User: How does this 66-residue minibinder sit on its target, Golgi-associated plant pathogenesis-related protein 1 from birds?

Target: ASKQFAEEVLKAHNDYRKKHGVPPLKLCKKLNRGAQQYAEELATTRVLKHSSESANGKCGENLAWASYDQPGKDVADRWYSEIKNYSFQNPGFSSGTGHFTAMVWKNTKKMGVGKASASDGSTFVVARYDPAGNVVNPGYYEENVLPPRK

Starting design: LRRARMRARLIDRGRFLILSLEDERGDVSLYIVSRRSLRDVVVEFAEQGVIFEFDEEEYRRIIRRR

Predicted structure:
């Protein structure tokens, strides 16, 4: 992804993270390179699936697909919109919340962003997070997915 | 909470386990769980309608590993 696109995605993450009272993320060059390489693989295969790095627990990962080029803020907004499915009164895993919880995971410190277009004009966006969030062990969601301030 | 038709697989990565959950639309989400917490997590996910697709031998191996 362009430096500008990665910074747009980062800014949107950090705006949301501020609303949840958690520290901002920083872009990581290693995570950016890995996310970009994987976005390019997705654009070739056109199969939206998580990478081996994510499946090995090396990083957290959010994926997005659209039939058009996606602004970075729109991608982040779409992931964050899963907050409507999340219960702060009953914290933990629930269906359709994983993109949101990954974005606001308190203990995640760094992120990386990649974007690639397929030949049909569709786009794939990859965000990676280190340390990985979405640890479903008891107590982890309470500590890491804080309710929004105000 | 509405019960979702999600299917879960376990991937053993030594220090952590990965739960790979596929929803009815084919979207896959990945979650991290410790061996110590696995039994409790399996119960919680099953209560939400998640169907686990691991074989008995693999499950027993994961639970007993130190």
């Amino acid at each position: 992804a362009s430096k500008q696109f990665a910074e747009e995605v980062l800014k949107a993450h950090n705006d949301y993270r501020k609303k949840h009272g958690v520290p901002p993320l920083k872009l990581c060059k290693k995570l950016n390179r890995g996310a970009q390489q994987y976005a390019e693989e997705l654009a070739t295969t056109r199969v939206l699936k998580h990478s081996s790095e994510s499946a090995n627990g090396k990083c957290g990962e959010n994926l997005a697909w659209a039939s058009y080029d996606q602004p970075g803020k729109d991608v982040a907004d779409r992931w964050y919109s899963e907050i409507k499915n999340y219960s702060f009164q009953n914290p933990g895993f629930s269906s359709g919340t994983g993109h949101f919880t990954a974005m606001v995971w308190k203990n995640t410190k760094k992120m990386g962003v990649g974007k690639a277009s397929a030949s049909d004009g569709s786009t794939f966006v990859v965000a990676r997070y280190d340390p990985a969030g979405n640890v479903v062990n008891p107590g982890y969601y309470e500590e890491n997915v804080l309710p929004p301030r105000k | 909470l509405r019960r979702a038709r999600m299917r879960a697989r376990l991937i053993d990565r030594g220090r952590f386990l990965i739960l790979s959950l596929e929803d009815e639309r084919g979207d896959v989400s990945l979650y991290i769980v410790s061996r110590r917490s696995l039994r409790d997590v399996v119960v919680e996910f099953a209560e939400q309608g998640v169907i686990f697709e691991f074989d008995e031998e693999e499950y027993r191996r994961i639970i007993r590993r130190r």

Reply: The binder's third strand lies along a target loop, with binder Ile32 making backbone hydrogen bonds to target Asn134 and Val136. Binder Leu21, Tyr31, Val33, Val41 and Phe45 cover a hydrophobic patch formed by target Phe93 and Val136, while binder Arg13 reaches target Ala55 and Asn56. All structures and binding effects discussed here are computed, and none is measured. Each mutant is compared with the template, meaning the best design so far.

User: What does p.Leu21Ile do to the binder?

Reply: Leu21, on the second strand, rests against target Phe93. The swap is a predicted gain and enters the template. Ile21 touches the same ring, so the contacts leave the gain unexplained, though beta-branched residues generally suit strands.

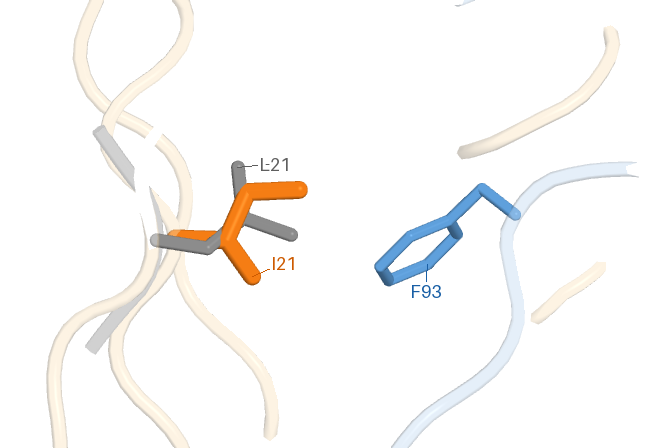
The p.Leu21Ile swap beside target Phe93, with the old side chain gray, the new one orange and the target blue. These views use one predicted model apiece and draw its polar contacts as dashes; some don't hold up in repeat predictions, and the text doesn't count them.

User: How about p.Tyr31His?

Reply: Tyr31, on the third strand, lies against target Phe93, Asn134 and Val136. This mutant comes out far behind in the prediction. It has no reliable placement on the target; perhaps the smaller ring fills the space poorly in this template.

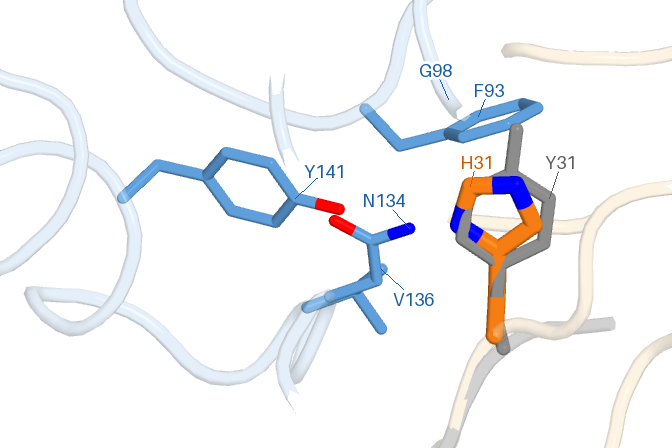
The p.Tyr31His swap among target Phe93, Gly98, Asn134, Val136 and Tyr141.

User: And p.Tyr31Phe, at the same site?

Reply: Removing the tyrosine's hydroxyl is expected to hurt. The binder shifts, and Phe31 meets target Val136 and Asn137, leaving Phe93 and Asn134. Binder Ile21 also loses target Phe93. A polar group on the ring may help set its position.

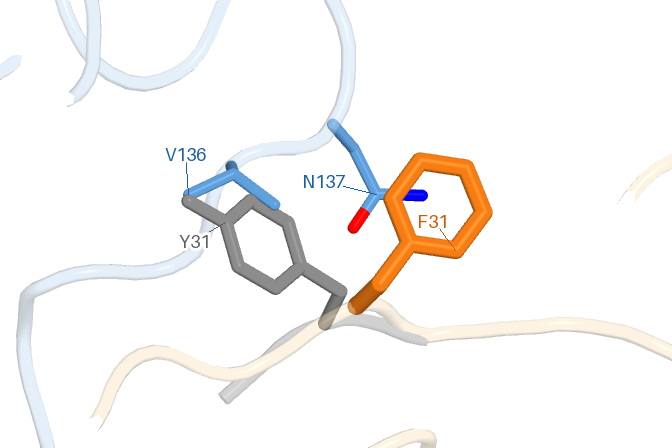
The p.Tyr31Phe swap near target Val136 and Asn137, with the old binder laid onto the new pose.

User: What happens with p.Ile21Gln?

Reply: Ile21 contacts target Phe93. With glutamine, the modelled interaction gets much weaker, and no dependable pose emerges. A polar amide is probably a poor substitute for a branched hydrocarbon beside that ring.

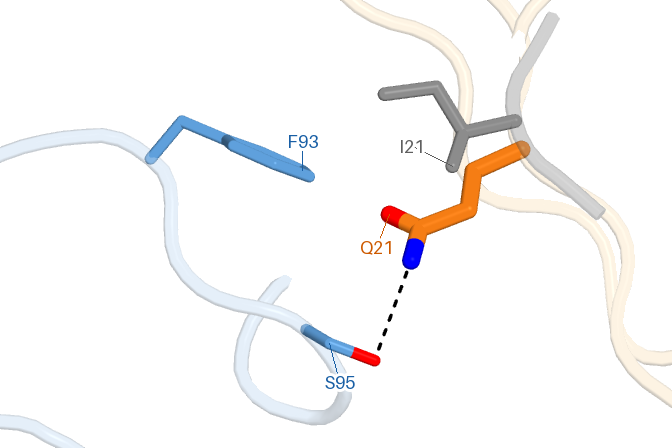
The p.Ile21Gln swap with target Phe93 and Ser95.

User: How does p.Phe45Tyr fare?

Reply: Phe45, on the binder's first helix, touches target Phe93 and Val136. The result is a predicted loss. Tyr45 keeps only Phe93, and the added hydroxyl may be awkward to fit into this hydrophobic patch.

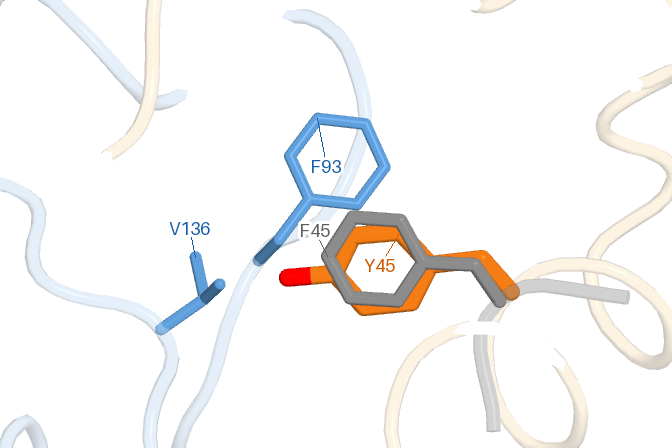
The p.Phe45Tyr swap beside target Phe93 and Val136.

User: What about p.Arg13Tyr?

Reply: From a binder loop, Arg13 hydrogen-bonds to target Asn56 and the backbone of Ala55. The swap is predicted to be deleterious. Tyr13 leans on both residues without those bonds, and the pose shifts, separating binder Ile21 from target Phe93. Arginine's flexible reach and hydrogen-bond donors seem better suited here.

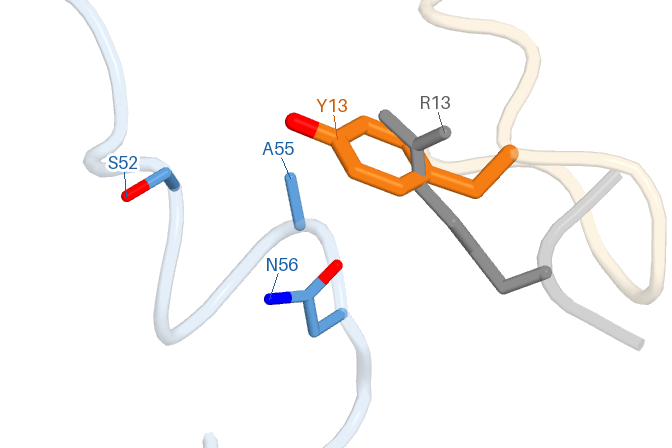
The p.Arg13Tyr swap with target Ser52, Ala55 and Asn56.

User: What is the effect of p.Ile11Tyr?

Reply: Ile11, on the first strand, has no consistent contact with the target in this template. The swap is predicted to be neutral and is not kept. Tyr11 finds no lasting partner either, which probably explains the tolerance.

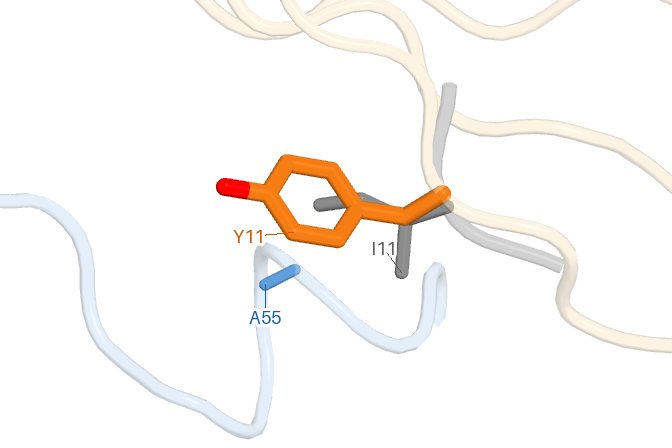
The p.Ile11Tyr swap with target Ala55.

User: And p.Ser34Asp?

Reply: Ser34, in the loop after the third strand, hydrogen-bonds to target Asn137. The mutant comes out behind in the prediction. The binder adopts a different pose, where Asp34 has no stable target contact. A larger, charged group may be unable to reproduce serine's close hydrogen bonding.

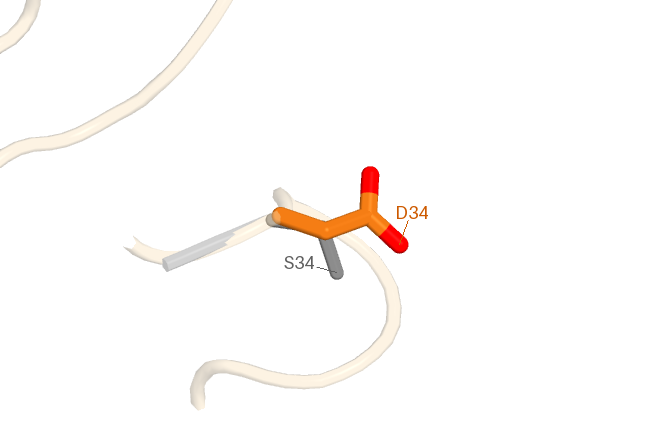
The p.Ser34Asp swap, with the old binder laid onto the new pose and no target residue within drawing range.

User: What does p.Phe45Leu do?

Reply: Phe45 spans target Phe93 and Val136. With leucine the modelled interaction gets stronger, so the template now carries Ile21 and Leu45. Leu45 keeps Phe93 as the pose shifts. Binder Met6, Ile11 and Leu19 gain contacts with target Gly96, His50 and Phe93, respectively, while binder Met6 leaves Phe93 and Arg13 leaves target Asn56. The smaller side chain plausibly lets the whole binder settle into a better fit.

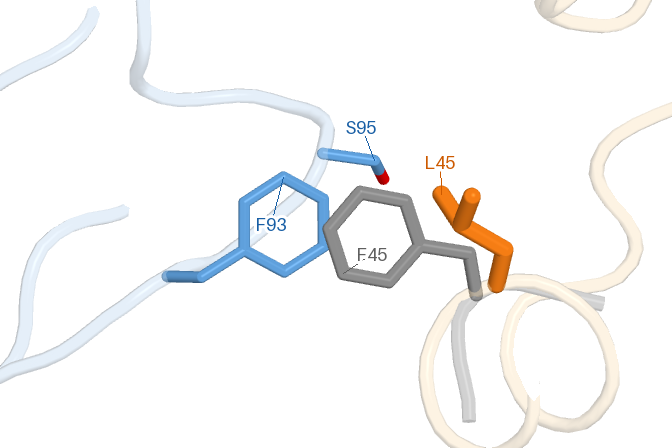
The p.Phe45Leu swap near target Phe93 and Ser95, with the old binder laid onto the new pose.

User: How about p.Ser37Met?

Reply: Ser37, on the first helix, now touches target Val136 and hydrogen-bonds to its backbone. The prediction is essentially unchanged, and serine stays. Met37 lies across target Val136, Asn137 and Pro138, and binder Arg13 regains its bond to target Asn56. These additions may simply offset the lost serine bond.

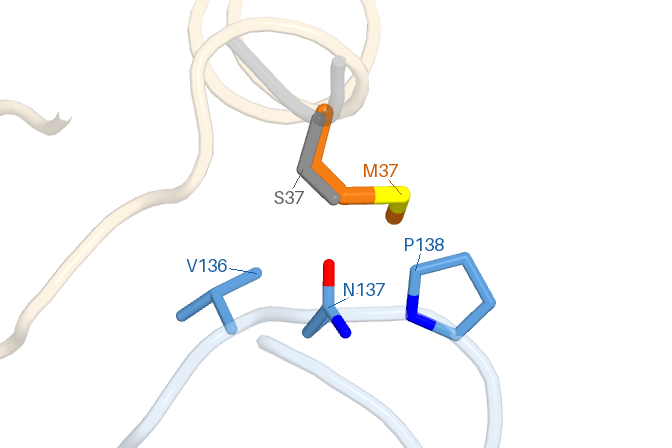
The p.Ser37Met swap with target Val136, Asn137 and Pro138.

User: What happens with p.Val41Ala?

Reply: Val41, on the same helix, sits against target Phe93 in this template. The predicted loss is large, and the binder cannot be placed with confidence. Alanine probably leaves a gap in the hydrophobic cluster around that ring.

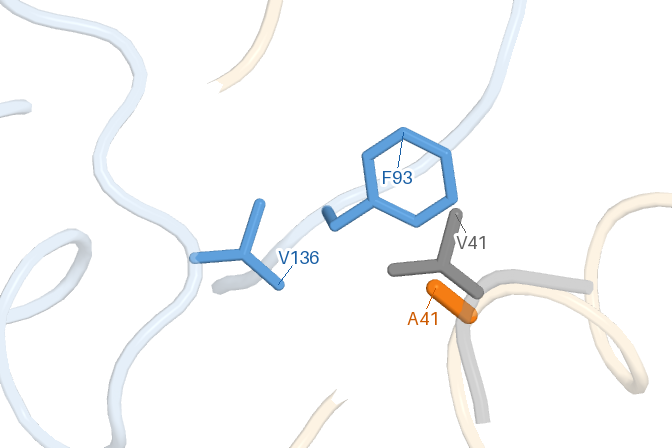
The p.Val41Ala swap beside target Phe93 and Val136.

User: And with p.Val33Asp?

Reply: Val33, on the third strand, presses against target Val136. Aspartate is predicted to be strongly deleterious, with no trustworthy pose. Burying a charge against a hydrophobic side chain is likely costly, and aspartate also suits strands poorly.

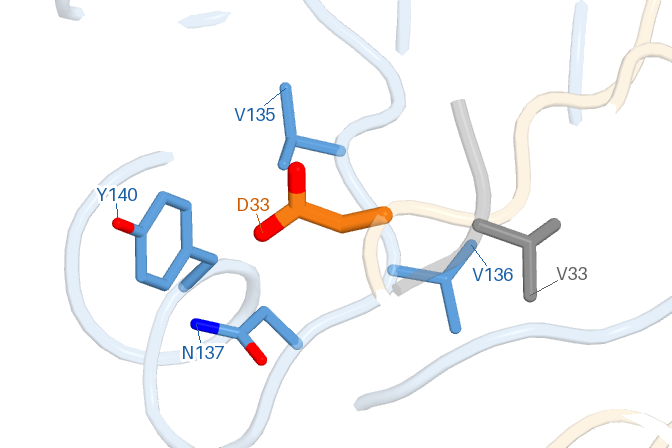
The p.Val33Asp mutant laid onto the earlier pose, near target Val135, Val136, Asn137 and Tyr140.

User: How does p.Phe16Leu fare?

Reply: Phe16, in a binder loop, covers target Asn56 and Gly57. The modelled interaction gets weaker. Leu16 only grazes them, and binder Ser34 and Arg36 lose their packing against target Asn137 and Pro138. A flat ring may cover the exposed backbone around glycine better than leucine can.

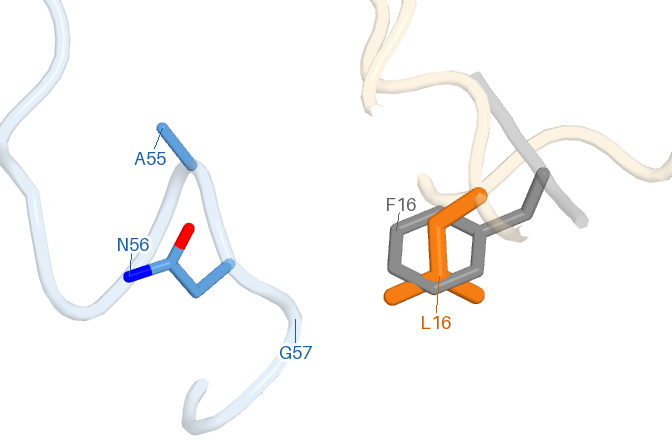
The p.Phe16Leu swap with target Ala55, Asn56 and Gly57.

User: What about p.Asp27Asn?

Reply: Asp27, on the third strand, forms a salt bridge with target Arg78, hydrogen-bonds to Trp79 and the backbone of Trp65, and touches Ala64. The swap is expected to hurt badly. Asn27 loses this network and merely brushes target Leu48 and His99. Binder Val28 and Leu30 pick up contacts, but these apparently cannot make up for the charged anchor.

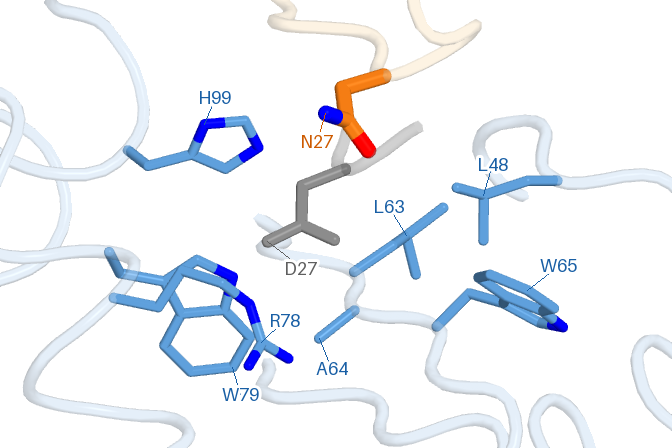
The p.Asp27Asn swap among target Leu48, Ala64, Trp65, Arg78, Trp79 and His99.

User: What does p.Tyr31His do in the current template?

Reply: Tyr31 now touches target Phe93, Gly98, Asn134 and Val136, and hydrogen-bonds to the Gly98 backbone. This time histidine comes out ahead in the prediction and joins the template. His31 keeps Phe93 and Asn134, binder Arg13 regains its bond to target Asn56, and binder Met6 leaves target Gly96.

The contacts alone do not explain the gain. However, this mutant differs from the earlier histidine mutant only by p.Phe45Leu, so the reversal depends on that swap. Its shifted pose may favor a smaller polar ring.

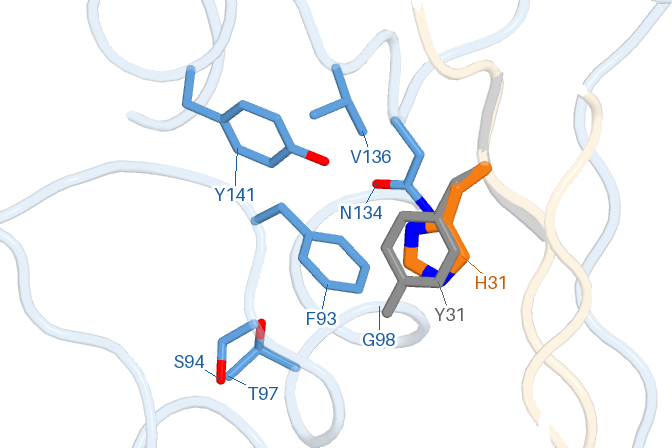
The p.Tyr31His swap among target Phe93, Ser94, Thr97, Gly98, Asn134 and Val136.

User: What is the effect of p.Leu45Ile?

Reply: Leu45 rests on target Phe93 and Ser95. Its isomer brings a large predicted loss. Ile45 makes no persistent target contact, binder Ile21 loses Phe93, and binder Arg13 loses its bonds to target Ala55 and Asn56. Branching next to the backbone probably fits both the helix and this patch less well.

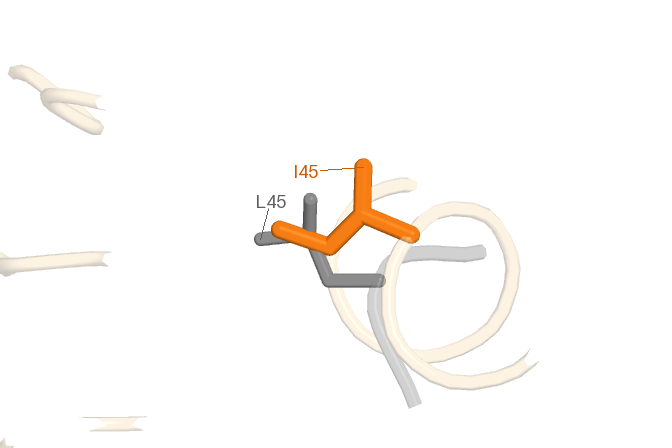
The p.Leu45Ile swap, with the old binder laid onto the new pose and no target residue within drawing range.

User: And p.Ile32Glu?

Reply: Ile32 pairs its backbone with target Asn134 and Val136 while touching Val135. The mutant falls far behind in the prediction, and its placement is uncertain. Glutamate could in principle make the same backbone bonds, so isoleucine's hydrophobic packing and strand preference probably support the pairing.

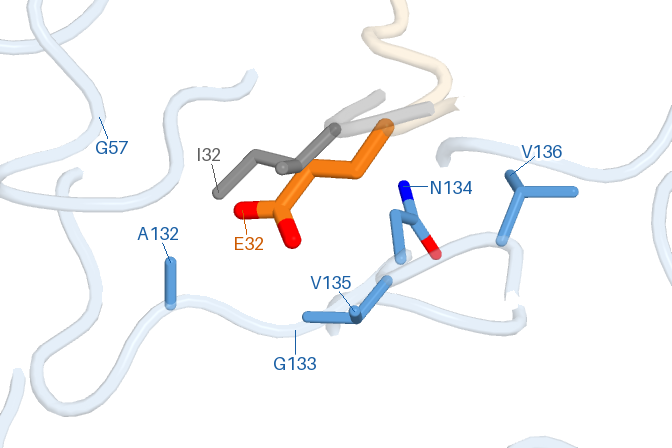
The p.Ile32Glu mutant laid onto the earlier pose, near target Gly57, Asn134, Val135 and Val136.

User: How about p.Asp27Glu?

Reply: Asp27 still engages target Ala64, Trp65, Arg78 and Trp79. Glutamate is predicted to be highly deleterious and yields no convincing pose. Together with the asparagine mutant, this suggests that the site needs both a negative charge and aspartate's short reach.

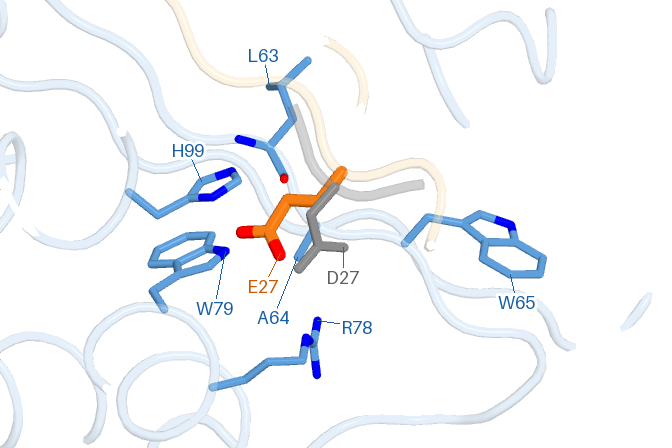
The p.Asp27Glu mutant laid onto the earlier pose, near target Ala64, Trp65, Arg78 and Trp79.

User: What happens with p.Leu30Met?

Reply: Leu30, on the third strand, contacts target His50, Ser54 and Glu61, and its backbone bonds to Glu61 and Asn134. The mutant comes out about level in the prediction, so leucine stays. Met30 keeps those partners and adds target Cys59 and Gly60. The site seems to accept either hydrophobic chain, with no evident benefit from the extra reach.

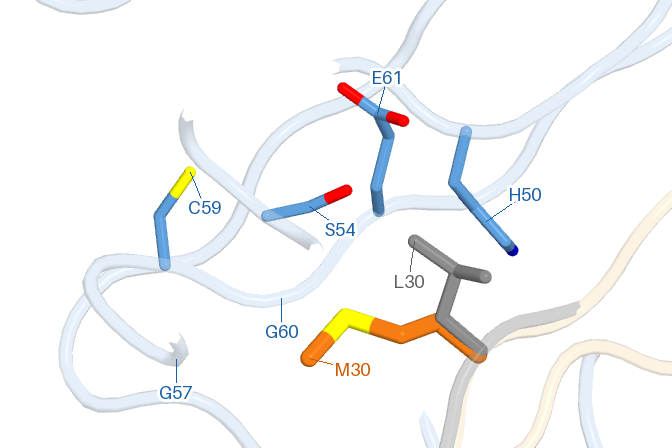
The p.Leu30Met swap with target His50, Ser54, Cys59, Gly60 and Glu61.

User: Which design is best overall?

Reply: It is the template carrying p.Leu21Ile, p.Tyr31His and p.Phe45Leu. It comes out far ahead of the starting design in the prediction, with a confidently modelled interface.

Final design: LRRARMRARLIDRGRFLILSIEDERGDVSLHIVSRRSLRDVVVELAEQGVIFEFDEEEYRRIIRRR

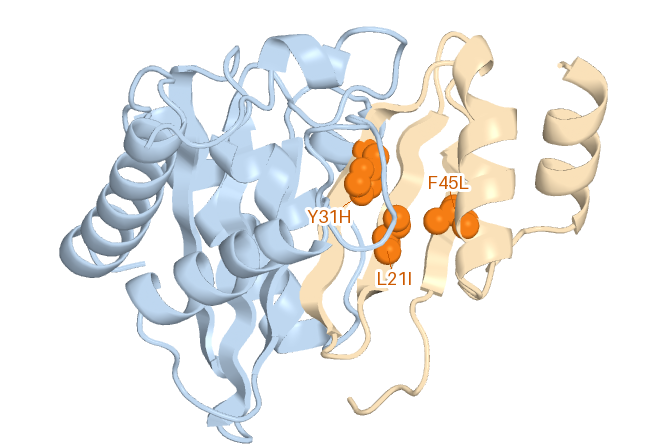
The whole final complex, with the target pale blue, the binder pale orange and the side chains that differ from the start as orange spheres.

User: What does this target want from a binder?

Reply: The predictions favor a strand held by backbone pairing, with binder Val28 and Leu30 against target Leu63 and Glu61, and binder Ile32 against target Asn134 and Val136. That strand does best with aspartate at position 27, facing target Arg78 and Trp79, and hydrophobic side chains at 30, 32 and 33.

Around target Phe93, they favor closely fitted aliphatic residues: binder Ile21, Val41 and Leu45. Binder position 31 prefers a ring with a polar group, tyrosine alongside Phe45 but histidine alongside Leu45, so a swap rejected in one template can deserve another look in the next. In the binder's loops, the preferred residues are Arg13 for hydrogen bonds to target Ala55 and Asn56, aromatic Phe16 over target Gly57, and small, polar Ser34 beside target Asn137.

The predictions argue against acidic residues at binder positions 32 to 34, glutamine at 21 and trimming 41 to alanine. Added bulk at 11 or 37 is tolerated without predicted benefit. Even conservative swaps call for care at 27 and 45, where side-chain length and branching appear to decide the fit.